Scientist: How does a nanobody grip a small hydrophobic patch ringed by both positive and negative charges? That is the problem on ribosomal protein L7AE.

The target sequence is: MSENRIYSFIGLARKAGKVAAGDCAVESAIKRGKAACVILSEDASPNTEKKYLGICGAKGIPIIRFGARQRLGEILGKEMYSVIAVTDMGFASRIEEMIQDESNHDKLR

The starting nanobody is: QVQLVESGGGLVQAGGSLRLSCAASGFTRVIDIMYWYRQAPGKEREWVAAISSKGDTTEYADSVKGRFTISRDNAKNTVYLQMNSLKPEDTAVYYCYVFFGKQYWGQGTQVTVSA

Modelled complex:
Amino acid sequence: MSENRIYSFIGLARKAGKVAAGDCAVESAIKRGKAACVILSEDASPNTEKKYLGICGAKGIPIIRFGARQRLGEILGKEMYSVIAVTDMGFASRIEEMIQDESNHDKLR
Amino acid sequence: QVQLVESGGGLVQAGGSLRLSCAASGFTRVIDIMYWYRQAPGKEREWVAAISSKGDTTEYADSVKGRFTISRDNAKNTVYLQMNSLKPEDTAVYYCYVFFGKQYWGQGTQVTVSA
């Protein structure tokens, strides 16, 4: 599954010290100017989505919608994560590119 | 080729209305979150509004709440900004913005609100 590549790459970003995971850690990364993007799970609650739409909009931080809370938790060492911050633009850009590539493969079917 | 093209800007009297559009083309999938930003002369670019892919979650900067409405038409891959009760301080170049592997900005459309 091509999505497994994306989850694995997020895990790599974490091992490189470039991920803040969970609501508190993400807000802290945003406040410190460290967040290059925020990944919001596709099954995040409406309240969580609305919160980060505002915070990230005001700070000029892009949001990437990807994944399921449970799968992000598994990769990052917890039960669930609905929001994470990637603190390096190179990793952030690559993750979105991988998501684009996944969408193209789906269209060819 | 990915492209964002804004339109609908112009000169309007205070209290008037304008509707901005941003047509997105060349994207390989439906764009998730679409944004409006603006930049007045001599000021930093500031966020105005954002809308989710489904169009059911929106957020606005405090300075425009109640006056501006963001909406989208996914069939046309277009985002709109309805601007009502315009004030001279709304004068700026308005940009649409998406993050899709990298940052994409439109060319901007000028909105000028005269007293």

Colleague: The structures and binding changes here are a computational model's predictions, not observations. Numbering runs sequentially along each chain, without an antibody scheme. At the start, all three binder CDR loops meet the target. From the framework, Trp47 rests on target Gly54, Gly57 and Ala58, and Tyr37 hydrogen-bonds to the Gly57 backbone.

Scientist: We begin with I33K and A50S. Binder Ile33 in CDR1 and Ala50 in CDR2 both touch target Leu53, and Ile33 also reaches Ile63. What happens?

Colleague: Predicted binding is far weaker, and the starting design stays the running best. The variant cannot be placed reliably, so its contacts are unknown. Burying polar groups against hydrophobic residues is probably costly, though neither edit can be blamed alone.

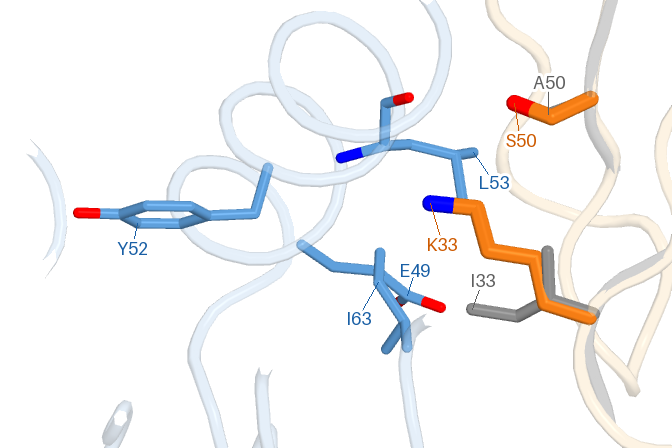
I33K and A50S are overlaid on the earlier pose near target Leu53 and Ile63, with old side chains gray, new ones orange and target residues blue. Each close-up shows one of several predicted models, with close polar atoms joined by dashes; only those that persist from model to model count as bonds in the text.

Scientist: What about F100Y in CDR3? Binder Phe100 lies against target Gln100 and hydrogen-bonds to it through its backbone.

Colleague: Predicted binding is essentially unchanged, so Phe100 stays. Tyrosine still touches Gln100 without that bond, while the backbone of binder Gly101 gains one to target Glu96, perhaps an even trade.

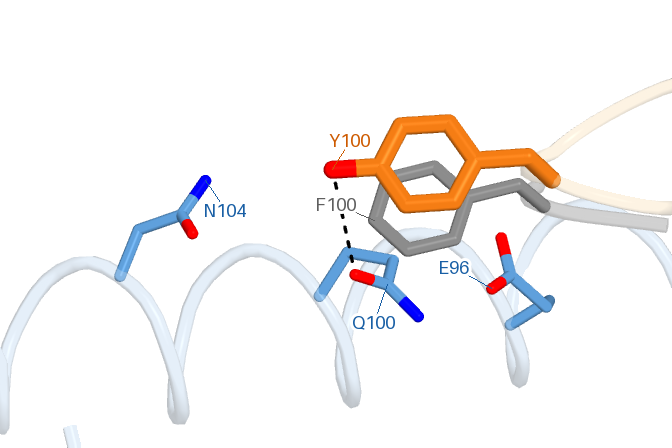
F100Y is shown beside target Glu96, Gln100 and Asn104.

Scientist: The next round pairs R29F with G55R. Binder Arg29 in CDR1 forms a salt bridge with target Glu96, while Gly55 in CDR2 has no lasting contact.

Colleague: Together they are predicted to stabilize the complex, and both enter the running best. The binder shifts, and Phe29 has no steady partner. Binder Arg55 bridges to target Glu49 and hydrogen-bonds to the Ala44 backbone, though it nears the target's positive Arg65. Binder Ser52 also bonds to Glu49, while Phe99 leaves target Ile64. The CDR2 contacts may explain the gain, but the edits are not separated.

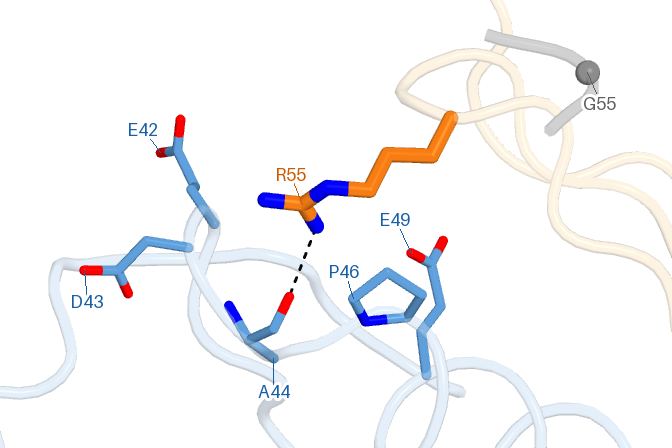
G55R appears near target Ala44, Pro46 and Glu49, with the old binder overlaid on the new pose.

Scientist: And T58A? In CDR2, binder Thr58 makes a backbone hydrogen bond to target Lys50.

Colleague: Predicted binding is stronger, and the edit is kept. Yet the alanine only grazes target Lys50 and Leu53, binder Thr57 loses its bond to Glu49, and binder Glu59 loses its bridge to Lys50. Binder Arg55 moves away from target Arg65, which may ease repulsion, but the contacts do not readily explain the gain.

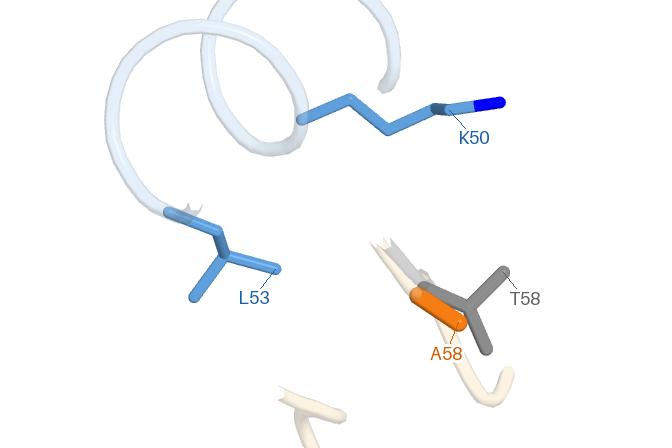
T58A is shown with target Lys50 and Leu53.

Scientist: Now F27A with Y35D. Binder Phe27 brushes target Leu108, and binder Tyr35 lightly touches target Gly57 and Ile63.

Colleague: This CDR1 pair is predicted to destabilize the complex greatly and is dropped. The pose shifts, Ala27 has no stable contact, and Asp35 bridges to target Arg65. Binder Trp47 gains target Leu53, while Glu59 loses Gly54. The bridge may not repay removing two rings and stripping water from a carboxylate.

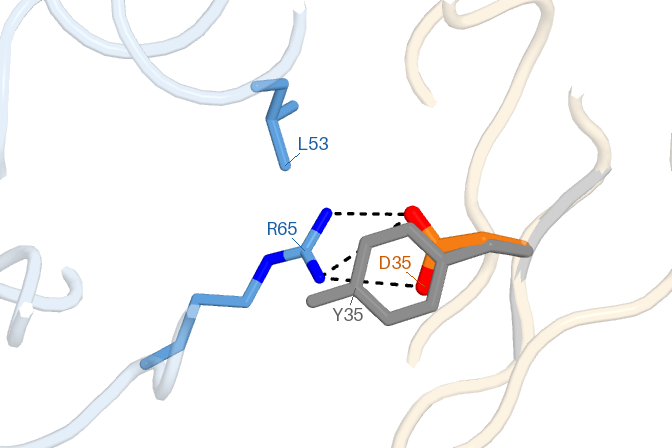
Y35D appears near target Leu53 and Arg65, with the old binder overlaid on the new pose.

Scientist: In the running best, binder Phe100 now lies against target Gln100, Asn104 and Leu108. What does F100D do?

Colleague: It leaves predicted binding about level and is not adopted. Aspartate hydrogen-bonds to Gln100 and bridges to target Lys107, so polar contacts plausibly replace the ring's packing.

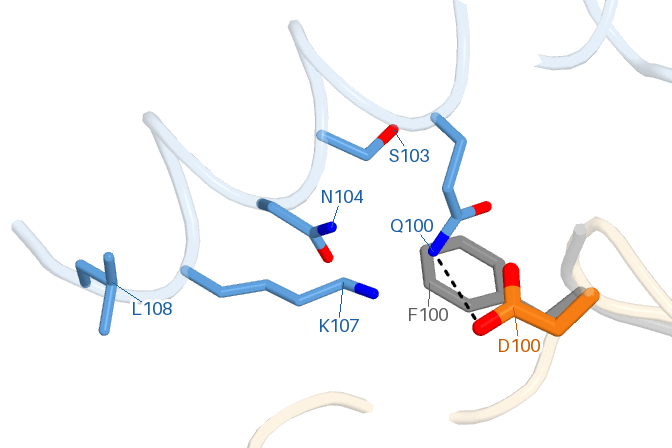
F100D is shown among target Gln100, Asn104, Lys107 and Leu108.

Scientist: And F100T, replacing that same ring?

Colleague: Predicted binding is weaker, so Phe100 remains. Threonine hardly reaches target Gln100. It seems to offer neither an aromatic surface nor aspartate's compensating charge.

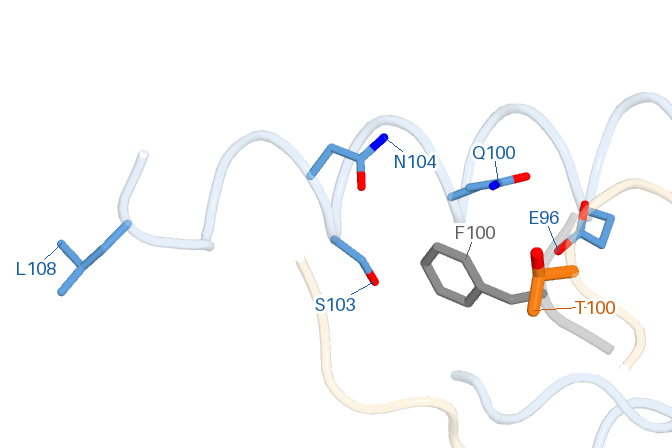
F100T is shown near target Gln100, Asn104 and Leu108.

Scientist: A50I changes the binder alanine that touches target Leu53. How does it fare?

Colleague: Predicted binding is much weaker, and alanine stays. Isoleucine still touches Leu53, and binder Thr28 and Tyr35 even gain hydrogen bonds, to target Asn104 and the Ile63 backbone respectively. These contacts don't explain the loss, though a branched side chain may crowd a tight space.

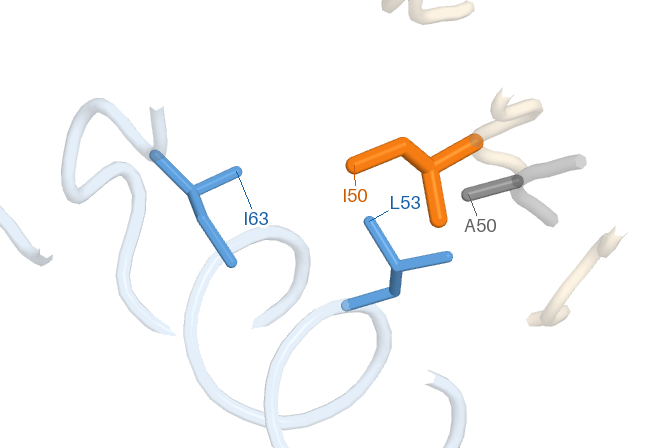
A50I is shown beside target Leu53 and Ile63.

Scientist: What of G26N? Binder Gly26 in CDR1 skims Leu108 and Arg109 at the target's tail.

Colleague: The edit is predicted to destabilize the complex and is left out. Asparagine holds no steady contact. Glycine's small size or backbone freedom may help the loop approach the tail.

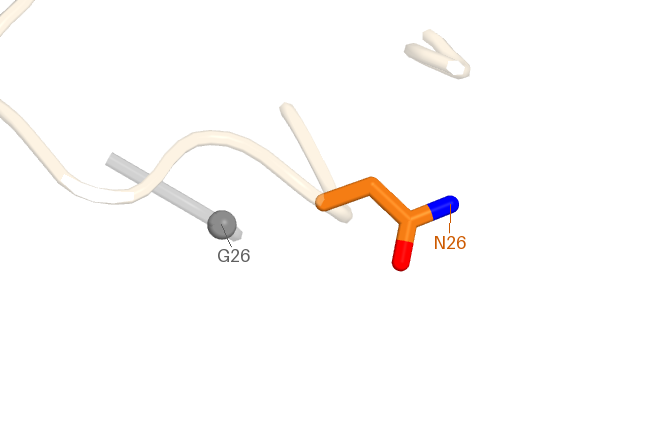
G26N is shown with no target residue close enough to draw.

Scientist: Next is F29I. In the running best, binder Phe29 has settled against target Lys107.

Colleague: Predicted binding is weaker, so Phe29 is retained. Isoleucine also touches Lys107, and CDR2 gains hydrogen bonds, leaving no obvious cause. Perhaps a flat ring covers lysine's hydrocarbon stem better.

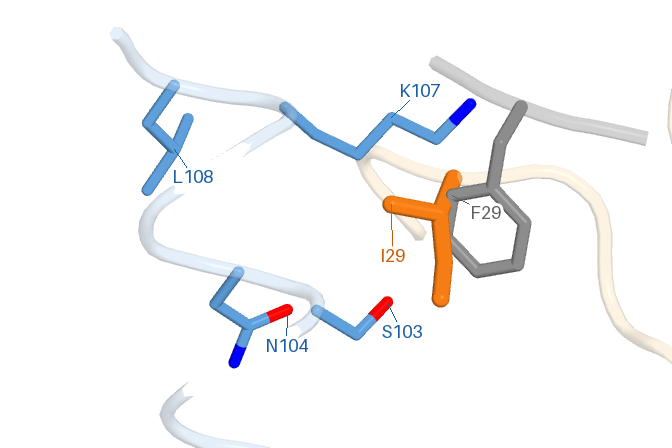
F29I is shown near target Asn104, Lys107 and Leu108.

Scientist: How about F99I? Binder Phe99 in CDR3 currently sits against target Pro62, Ile64 and Glu96.

Colleague: That is predicted to destabilize the complex, and the running best stands. Isoleucine keeps Pro62 and Ile64 but loses Glu96, and binder Ile33 parts from target Ile63. A shorter, branched side chain may span this surface less well.

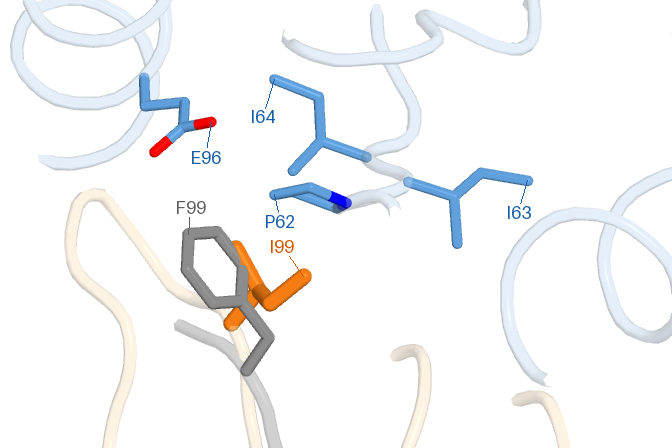
F99I is shown with target Pro62, Ile63, Ile64 and Glu96.

Scientist: This round combines D32E and R55E. Binder Asp32 in CDR1 bridges to target Arg65 while lying near Glu49. Binder Arg55 touches target Pro46 and bridges to Glu49.

Colleague: Predicted binding is weaker, and neither is kept. Both bridges vanish, Glu32 approaches the target's negative Glu96, and Glu55 has no regular partner. Binder Glu59 regains its bridge to target Lys50, but poorer charge matching at either edited position could outweigh that.

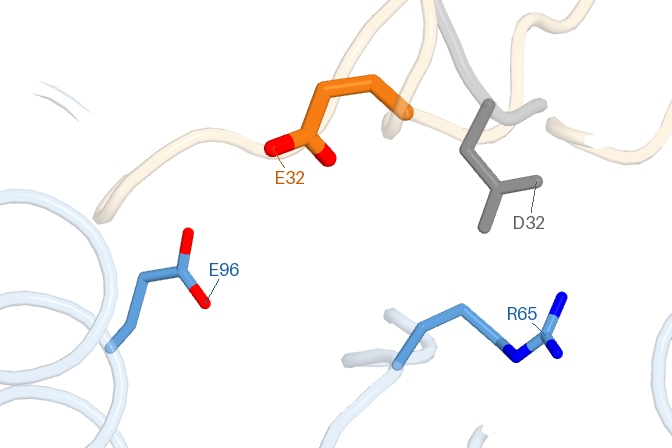
D32E is shown with target Arg65 and Glu96.

Scientist: What if R55Y alone replaces that arginine beside target Pro46 and Glu49?

Colleague: The prediction hardly moves, and Arg55 stays. Tyrosine keeps the Pro46 contact, and binder Glu59 again bridges to target Lys50. The Glu49 bridge therefore looks dispensable, at least with those contacts present.

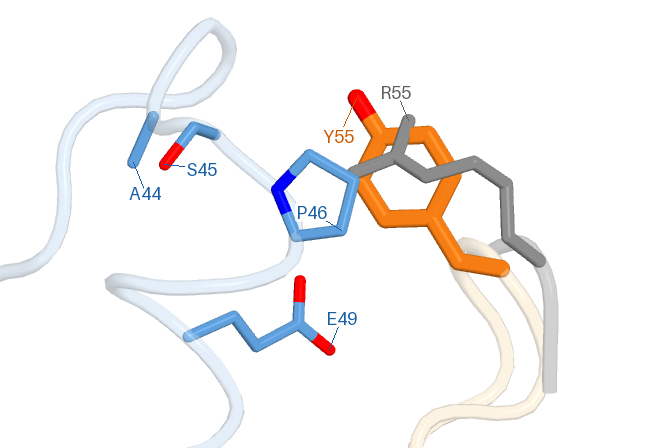
R55Y is shown near target Pro46 and Glu49.

Scientist: And T57I? Binder Thr57 in CDR2 rests on target Glu49 and Lys50.

Colleague: Predicted binding is about the same, so threonine remains. Isoleucine keeps both contacts and adds target Pro46, while the Glu59 bridge returns. The hydroxyl appears unnecessary here.

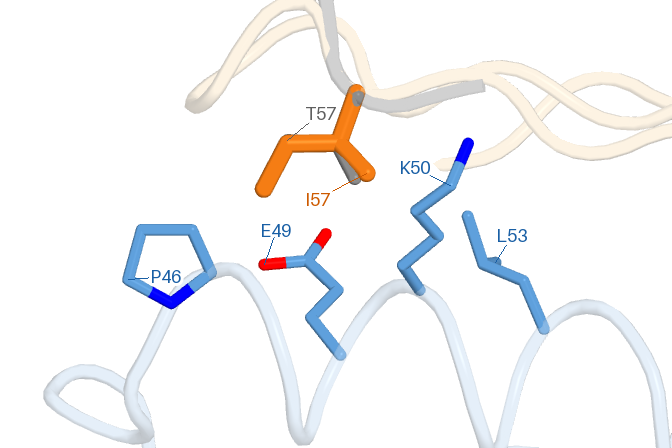
T57I is shown among target Pro46, Glu49, Lys50 and Leu53.

Scientist: Then what does T57H do in the same spot?

Colleague: It is predicted to destabilize the complex severely and is discarded. Histidine touches target Pro46 and Glu49 but loses Lys50, while binder Ser52 bonds to target Arg65. Threonine and isoleucine both branch close to the backbone, a shape that may fit this helix better than a ring.

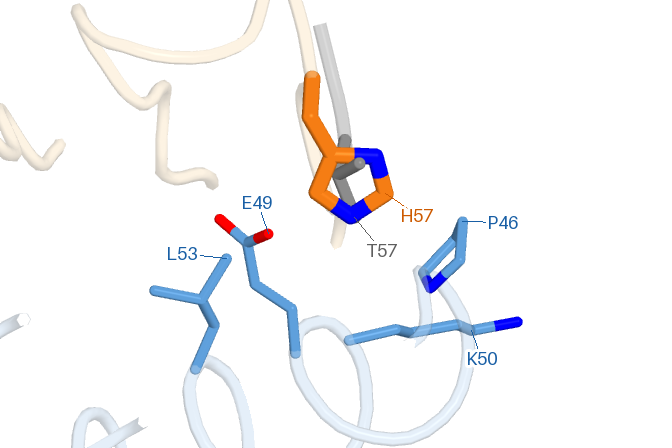
T57H is shown among target Pro46, Glu49, Lys50 and Leu53.

Scientist: F99H returns to the binder phenylalanine against target Pro62, Ile64 and Glu96. What follows?

Colleague: Predicted binding is stronger, and His99 joins the running best. It gives up Ile64 but keeps Pro62 and Glu96, adding a hydrogen bond to the latter. The backbone of binder Gly101 also bonds to Glu96, and binder Thr28 to the backbone of target Asp106. Histidine probably suits this partly polar surface by combining a flat ring with a hydrogen-bond donor.

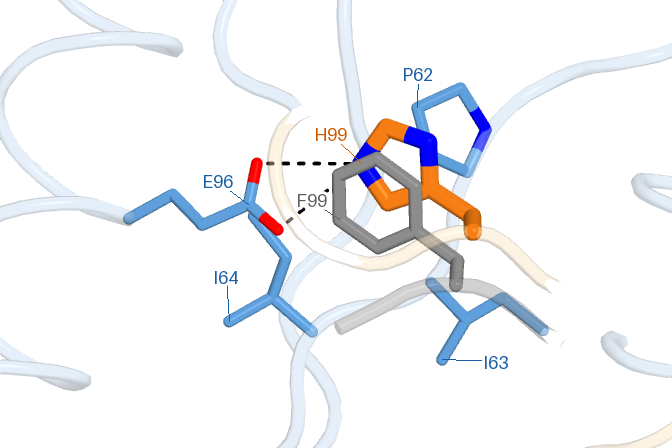
F99H is shown with target Pro62, Ile63, Ile64 and Glu96.

Scientist: Which design is best overall?

Colleague: The one carrying R29F, G55R, T58A and F99H. Its predicted binding is far stronger than the starting design's, and its interface is modelled with confidence.

Its sequence is: QVQLVESGGGLVQAGGSLRLSCAASGFTFVIDIMYWYRQAPGKEREWVAAISSKRDTAEYADSVKGRFTISRDNAKNTVYLQMNSLKPEDTAVYYCYVHFGKQYWGQGTQVTVSA

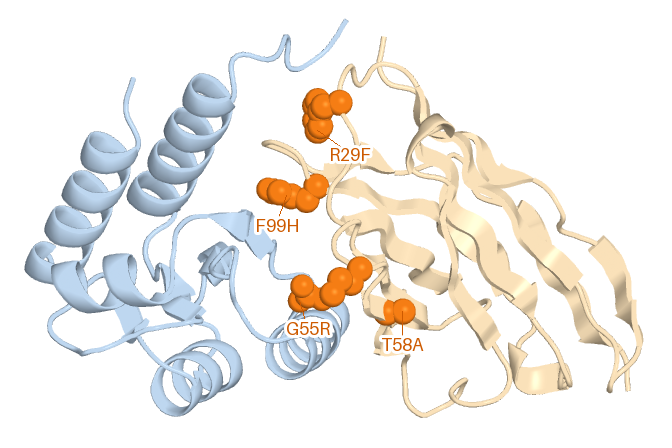
The final complex shows the target in pale blue and the binder in pale orange, with changed side chains as orange spheres.

Scientist: So what does this target want from a binder?

Colleague: The predictions favor a hydrophobic center, with binder Ile33 and a small Ala50 over target Leu53, flanked by framework Trp47 and Tyr37. Around it they favor matched polar partners: binder Asp32 for target Arg65, Ser52 for Glu49, and His99 and the Gly101 backbone for Glu96. Binder Gly26 through Phe29 hold the target's tail, with glycine preferred at 26 and a ring at 29.

Elsewhere on the binder, alanine is favored at 58. Position 55 accepts arginine or tyrosine against target Pro46, 57 accepts threonine or isoleucine, and 100 accepts an aromatic ring or aspartate.

The predictions argue against asparagine at 26, isoleucine at 29, 50 or 99, histidine at 57 and threonine at 100. On the evidence of paired edits only, they also disfavor making the center polar, removing the rings at 27 and 35, and placing glutamates at 32 and 55.